A proline, set in a strand and flanked by valines, is the most distinctive residue of this site on the target, an NADPH-dependent FMN reductase-like domain-containing protein. Neighbouring helices add charged and nonpolar side chains. All structures and outcomes here are computed, and every statement about binding rests on a prediction of the interface, not a measurement.

Target sequence: MKLHIITCSTRPGRIGPYVAKWFSEVAVQHGKFEVVPVDLAEFNLPVYDEPEHPIRQQYQHVHTKNWAASVSAADAYVFVTPEYNFGPPPSLLNALNYVYKEWNYKPAGIVSYGGISGGLRSAQILKQTLTTLKIMPMMEAVAIQNVSTLISEHKQFMPSEHHTSSAVTMLNELYKWAQALKTLR

Starting binder sequence: GRITHSEFYDRIRELARTSRTLDEFRARVRRLAEALAARGNGRFLRNLDYYQSIADLIFRRAARRR

A model of the two together, with the target as the first chain:
Amino acid sequence: MKLHIITCSTRPGRIGPYVAKWFSEVAVQHGKFEVVPVDLAEFNLPVYDEPEHPIRQQYQHVHTKNWAASVSAADAYVFVTPEYNFGPPPSLLNALNYVYKEWNYKPAGIVSYGGISGGLRSAQILKQTLTTLKIMPMMEAVAIQNVSTLISEHKQFMPSEHHTSSAVTMLNELYKWAQALKTLR
Amino acid sequence: GRITHSEFYDRIRELARTSRTLDEFRARVRRLAEALAARGNGRFLRNLDYYQSIADLIFRRAARRR
């Protein structure tokens, strides 16, 4: 089963790739999934620009077709996401809006990061959006408080023990749900 | 056509199974990224260090299972 680990931030100077690299490493070591790191920034999605409703899958733009193909290929997702003004980044919400059926009947885990909250407010808001896409969000999650203090001068995320144990717990649950939900597609 | 990240990592996993050493594997991954860039898909070459770091772990895991 394929796990797409999506770096959701796109701004210059973002730290999402360092967190996503760490989580991808944990997922490869965990060994239950075929790990696929995906960087949302590489898709260059403009603010939503499709003329037809996404449920019709009548995509006009190459950027939409490329994104749809990527989303469709996964059996499960992990969203590696910051918290911007208590919410998910606009780039992630925009990417979620672009396609619909490609998301359906797949579980997702959330690796949130930020300041004092560890991105938990963003994660809560994201879960509501995920359910409308028929994505099952995991209760098990990773929340990284004060993430900027955990990035080394060599651009590596330096986890504490509880970050890694939370990641493994989430991956275990994610695998169970991915197996179950695959029977519906 | 343009391959997905999923298709790229399918190729990575095949290269991991068929390469004898990490150095051979890394060279083959770089050549794959270069070939895709020559066909208009430069994303994997542009960020090769990032993709290679994850690919290396896939190789090491495959090597231990042999």
């Amino acid at each position: 089963m394929k796990l797409h680990i999506i770096t959701c931030s796109t701004r210059p100077g973002r730290i999402g790739p360092y967190v996503a690299k760490w989580f991808s490493e944990v997922a490869v070591q965990h060994g239950k999934f075929e790990v696929v790191p995906v960087d949302l920034a590489e898709f260059n999605l403009p603010v939503y620009d499709e003329p037809e409703h996404p449920i019709r899958q009548q995509y006009q733009h190459v950027h939409t077709k490329n994104w749809a193909a990527s989303v469709s290929a996964a059996d499960a997702y992990v969203f590696v996401t910051p918290e911007y003004n208590f919410g998910p980044p606009p780039s992630l919400l925009n990417a979620l809006n672009y396609v619909y059926k490609e998301w359906n009947y797949k579980p997702a885990g959330i690796v949130s990061y930020g300041g004092i909250s560890g991105g938990l407010r963003s994660a809560q808001i994201l879960k509501q959006t995920l359910t409308t896409l028929k994505i099952m969000p995991m209760m098990e999650a990773v929340a990284i408080q004060n993430v900027s203090t955990l990035i080394s001068e060599h651009k590596q995320f330096m986890p504490s023990e509880h970050h890694t144990s939370s990641a493994v717990t989430m991956l275990n649950e994610l695998y169970k749900w991915a197996q179950a939900l695959k029977t519906l597609r | 056509g343009r391959i997905t990240h999923s298709e790229f990592y399918d190729r990575i996993r095949e290269l991991a199974r068929t390469s004898r050493t990490l150095d051979e594997f890394r060279a083959r991954v770089r050549r794959l990224a270069e070939a895709l860039a020559a066909r208009g898909n430069g994303r994997f070459l542009r960020n090769l260090d990032y993709y290679q770091s994850i690919a290396d772990l896939i190789f090491r895991r495959a090597a231990r299972r042999r």

The 66-residue minibinder meets the target mainly through helices 1 and 3. Each round mutates the reference, meaning the best design so far, and is compared with it.

## Round 1: positions 10 and 58

In the prediction, D to S at position 10 with I to L at position 58 seems to hurt binding greatly. In helix 1, D10 forms a salt bridge with target K2, despite lying near the like-charged E34; serine only grazes them. In helix 3, leucine keeps the isoleucine's contact with target V28. Binder R13 gains a salt bridge to E34. The lost K2 pairing is a plausible cause, though neither mutation is isolated.

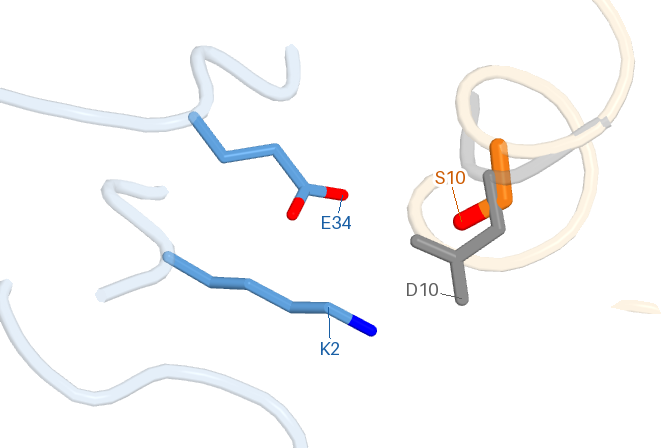
D to S at position 10 beside target K2 and E34, with the old side chain gray, the new one orange and target residues blue. Here and below, any dashes link polar atoms that lie close in one sampled model; the discussion ignores those that don't recur across predictions.

## Round 2: position 61

The predicted verdict on R to Y at position 61 is worse binding. Near the end of helix 3, arginine only brushes target V28, Q29 and G31. Tyrosine rests on G31, but binder Y50 loses target P17 and binder L57 loses V28, suggesting that the ring unsettles the helix's fit.

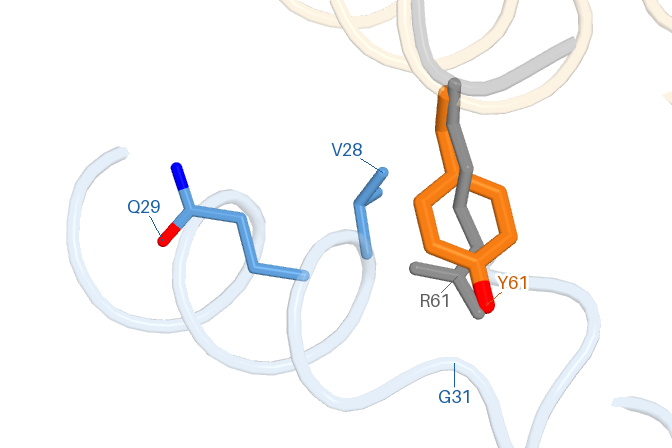
R to Y at position 61, with target V28, Q29 and G31.

## Round 3: position 9

Y to H at position 9 is a large predicted regression from the reference. This helix 1 tyrosine lies against target P37. Histidine touches both V36 and P37, while binder Y50 loses P17. The contacts alone hardly explain the drop; a smaller, more polar ring may suit this nonpolar patch poorly.

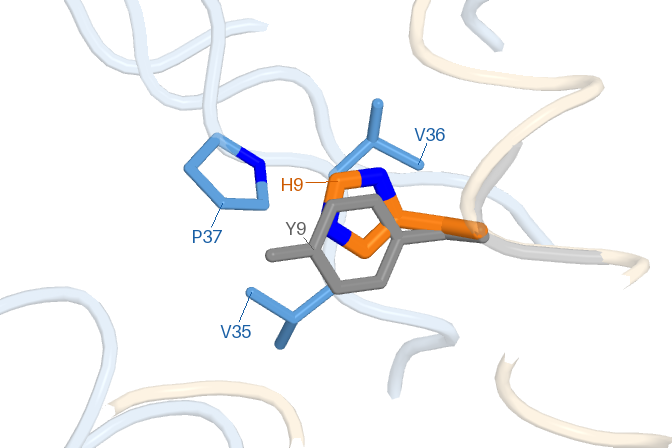
Y to H at position 9, with target V35, V36 and P37.

## Round 4: positions 9 and 47

Y to R at position 9 with N to M at position 47 sharply weakens predicted binding. The variant has no reliable placement on the target. Arginine replaces the ring over P37 with a charge, and methionine cannot reproduce the hydrogen bond from N47, in helix 3, to target E42. Either could be responsible.

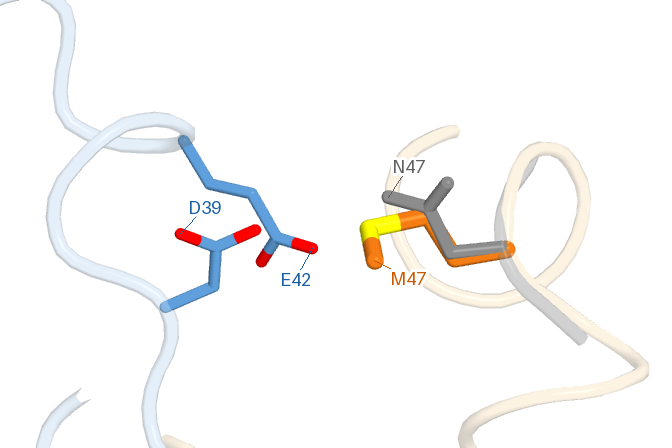
N to M at position 47, laid onto the earlier design's pose, with target D39 and E42.

## Round 5: position 9

The variant with Y to L at position 9 is predicted to be a far worse binder than the reference. Its position on the target becomes uncertain. Hydrophobicity alone therefore seems insufficient at P37: branched leucine lacks the flat aromatic face that sits well against a proline ring.

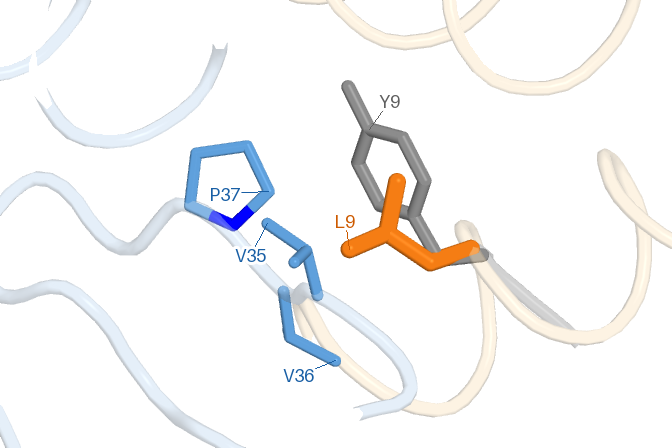
Y to L at position 9, laid onto the earlier design's pose, with target V35, V36 and P37.

## Round 6: positions 9 and 51

Y to A at position 9 with Y to F at position 51 appears very damaging to modelled binding. Alanine touches target V36 but not P37. Without its hydroxyl, residue 51 in helix 3 gives up its hydrogen bond to E42 and contacts P37, as binder Y50 now does. Binder H5 loses its E42 hydrogen bond and Y50 loses P17. A new salt bridge from binder R46 to E42 apparently cannot compensate.

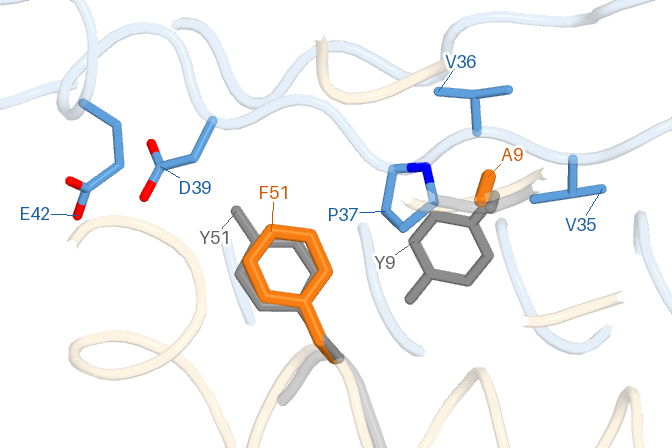
Y to A at position 9 and Y to F at position 51, with target V35, V36, P37, D39 and E42.

## Round 7: positions 6 and 57

For S to M at position 6 with L to Y at position 57, the computed verdict is much worse binding. No dependable complex emerges. In the reference, S6 in helix 1 hydrogen-bonds to target K2 and touches V36, while L57 in helix 3 lies against E25 and V28. Both replacements are larger, so crowding may add to the loss of the serine hydroxyl.

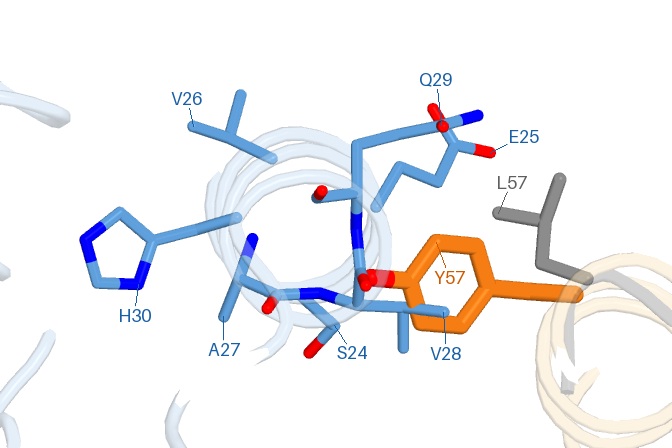
L to Y at position 57, laid onto the earlier design's pose, with target S24 through H30.

## Round 8: positions 58 and 61

I to F at position 58 with R to Q at position 61 is a predicted step back from the reference. Phenylalanine reaches target V35 as well as V28, and glutamine touches V28 and hydrogen-bonds to its backbone. However, binder Y50 loses P17 and K21, I54 loses S24, and R13 approaches the like-charged K2. Local gains seem to cost contact further along helix 3.

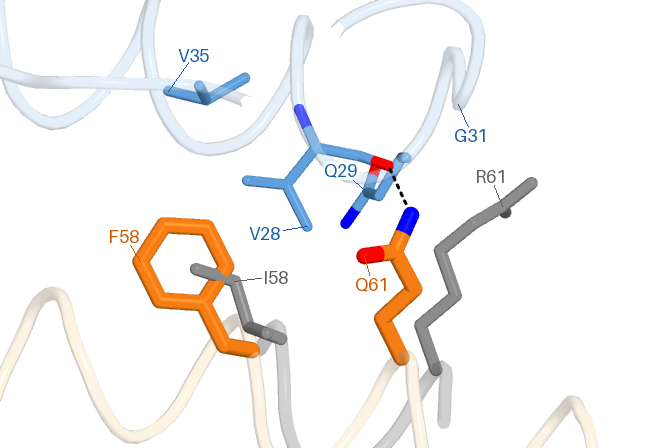
I to F at position 58 and R to Q at position 61, with target V28, Q29, G31 and V35.

## Round 9: positions 54 and 58

I to E at position 54 with I to F at position 58 greatly weakens computed binding. The binder no longer docks convincingly. I54, midway along helix 3, nestles among target K21, S24 and P37. Since F58 allows docking in round 8, a partly buried charge at 54 is the likelier culprit.

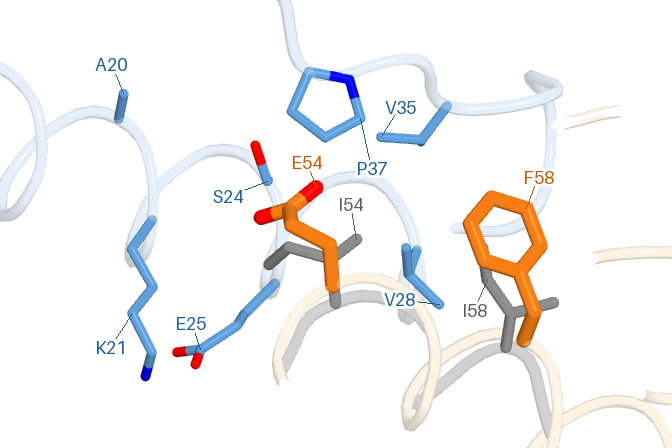
I to E at position 54 and I to F at position 58, laid onto the earlier design's pose, with target residues including K21, S24, V28 and P37.

## Round 10: position 10

With D to A at position 10, the binder is expected to be worse than the reference. Alanine makes no lasting target contact. This single mutation suggests that the salt bridge to K2 outweighs any repulsion from E34.

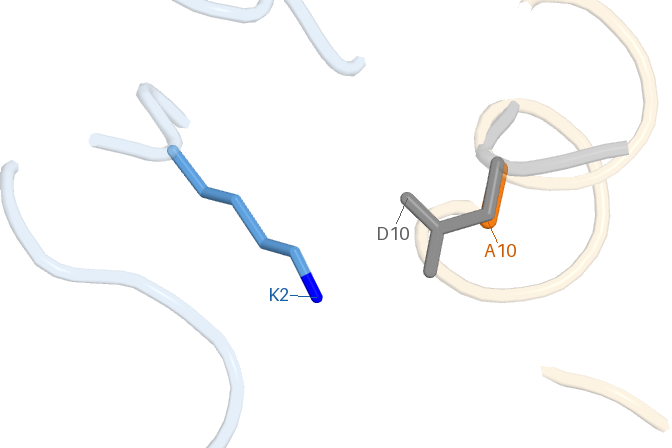
D to A at position 10, with target K2.

## Round 11: position 54

I to F at position 54 seems about neutral for predicted binding. The ring keeps the contacts with target K21, S24 and P37, so a larger nonpolar group appears to fit. Binder R61 gains a hydrogen bond to the V28 backbone, while Y50 loses P17 and K21 and L57 loses V28. The reference keeps isoleucine.

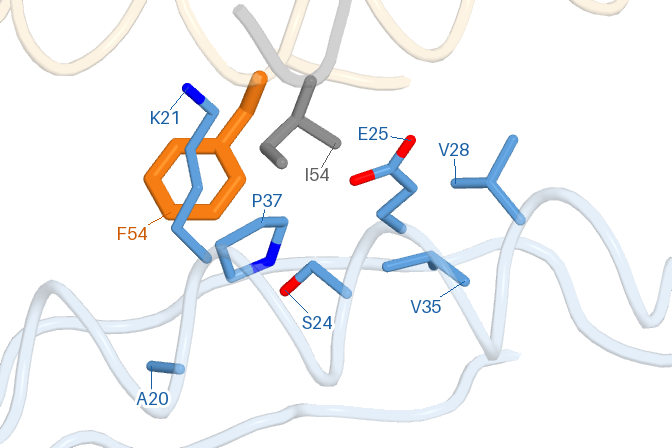
I to F at position 54, with target residues including K21, S24 and P37.

## Round 12: position 61

Predicted binding holds roughly steady with R to M at position 61. Methionine settles against target Q29, where arginine is only loosely engaged. Binder L57 also gains Q29, and Y50 trades P17 for P37. A flexible chain seems better tolerated here than tyrosine, but the mutation is not kept.

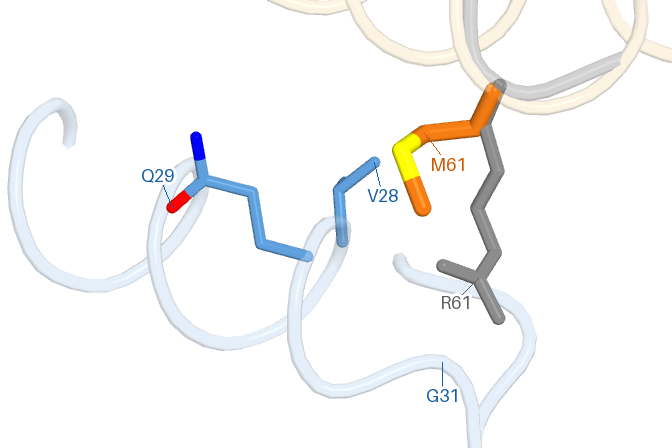
R to M at position 61, with target V28, Q29 and G31.

## Round 13: positions 5 and 54

H to Q at position 5 with I to Y at position 54 falls far below the reference in predicted binding. The model finds no trustworthy arrangement. H5, in helix 1, lies against target V38 and F43 and hydrogen-bonds to E42. Glutamine lacks its ring, while tyrosine brings a hydroxyl to the seat between K21, S24 and P37.

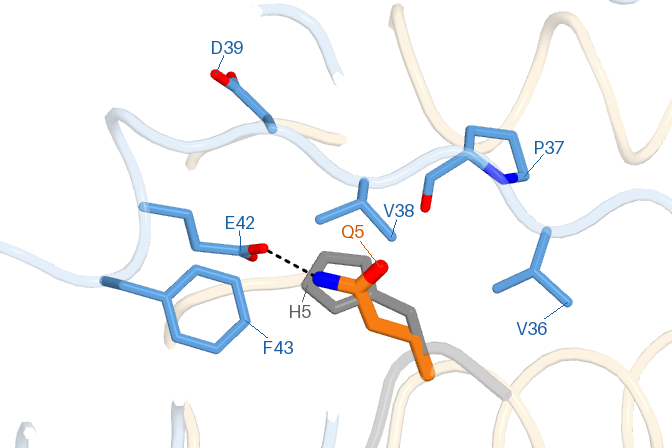
H to Q at position 5, with target residues including V38, E42 and F43.

## Round 14: positions 43 and 54

R to Y at position 43 with I to Y at position 54 severely weakens modelled binding. Docking is again unresolved, leaving unknown what replaces the contact of R43, in helix 3, with target E42. Y54 is shared with round 13 and F54 is tolerated, which casts suspicion on the hydroxyl without isolating it.

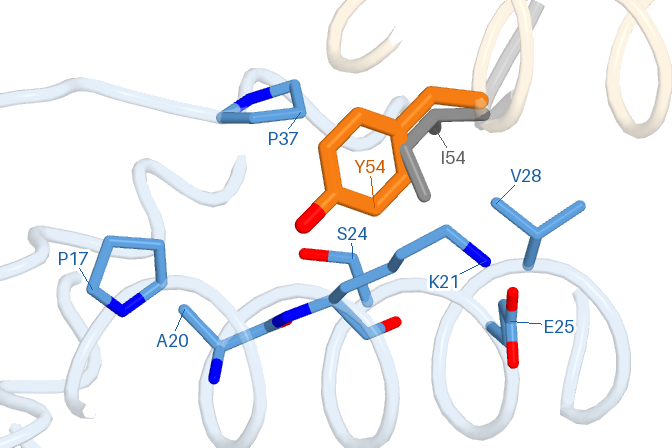
I to Y at position 54, with target residues including K21, S24 and P37.

## Round 15: position 43

The variant with R to V at position 43 is predicted to bind better than the reference. Arginine touches target E42 without forming a salt bridge, and compact valine keeps that contact. Binder R2 also gains target N66. These small changes do not clearly explain the improvement. This design becomes the reference.

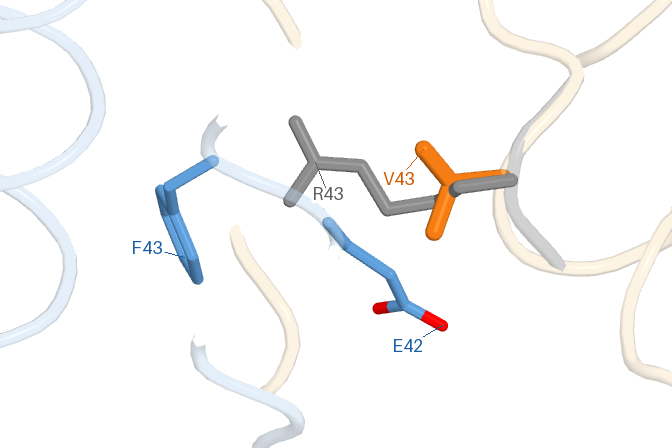
R to V at position 43, with target E42 and F43.

## Round 16: positions 9 and 55

Y to F at position 9 with A to N at position 55 seems to help predicted binding. Phenylalanine keeps an aromatic face on target P37 and adds V36. Residue 55, in helix 3, has no lasting target contact before or after. Binder R46 gains a salt bridge to E42, and Y50 hydrogen-bonds to the P17 and K21 backbone. Lost are the H5 hydrogen bond to E42, the S6 contact with V36 and the R2 contact with N66. F9 is the more direct explanation, but N55 could contribute. Both are kept.

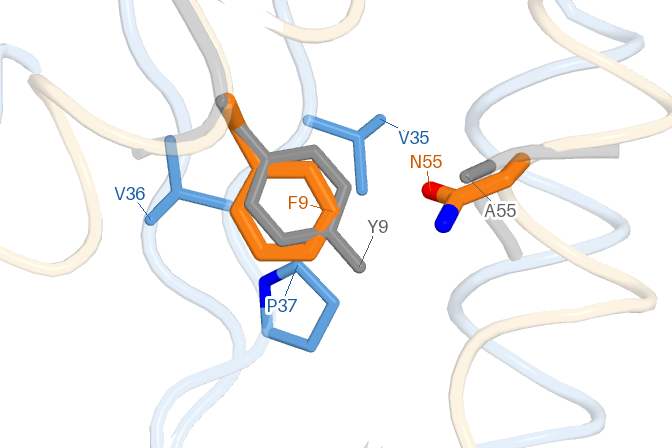
Y to F at position 9 and A to N at position 55, with target V35, V36 and P37.

## The final design

The best design carries F9, V43 and N55. It has a confidently modelled interface and is predicted to bind far better than the start.

Final binder sequence: GRITHSEFFDRIRELARTSRTLDEFRARVRRLAEALAARGNGVFLRNLDYYQSINDLIFRRAARRR

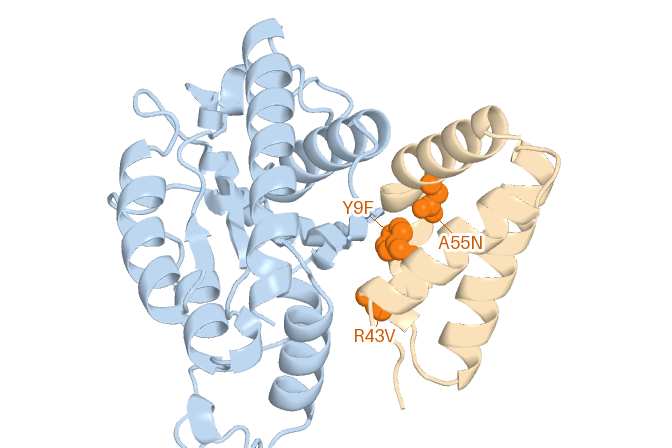
The final complex, with the target pale blue, the binder pale orange and side chains that differ from the start as orange spheres.

## What the target wants

The predictions favor a six-membered aromatic ring at binder position 9 over target P37, and a nonpolar residue, isoleucine or phenylalanine, at 54. They favor aspartate at 10 opposite target K2, and valine over arginine at 43.

The final model also places binder R46 and N47 at target E42, H5 against V38 and F43, Y50 along P17 and K21, and L57 and I58 on V28, though these are not tested singly.

The predictions disfavor histidine or leucine at 9, alanine at 10 and tyrosine at 61. Charged or hydroxyl-bearing residues at 54 also look risky, on evidence from paired mutations only.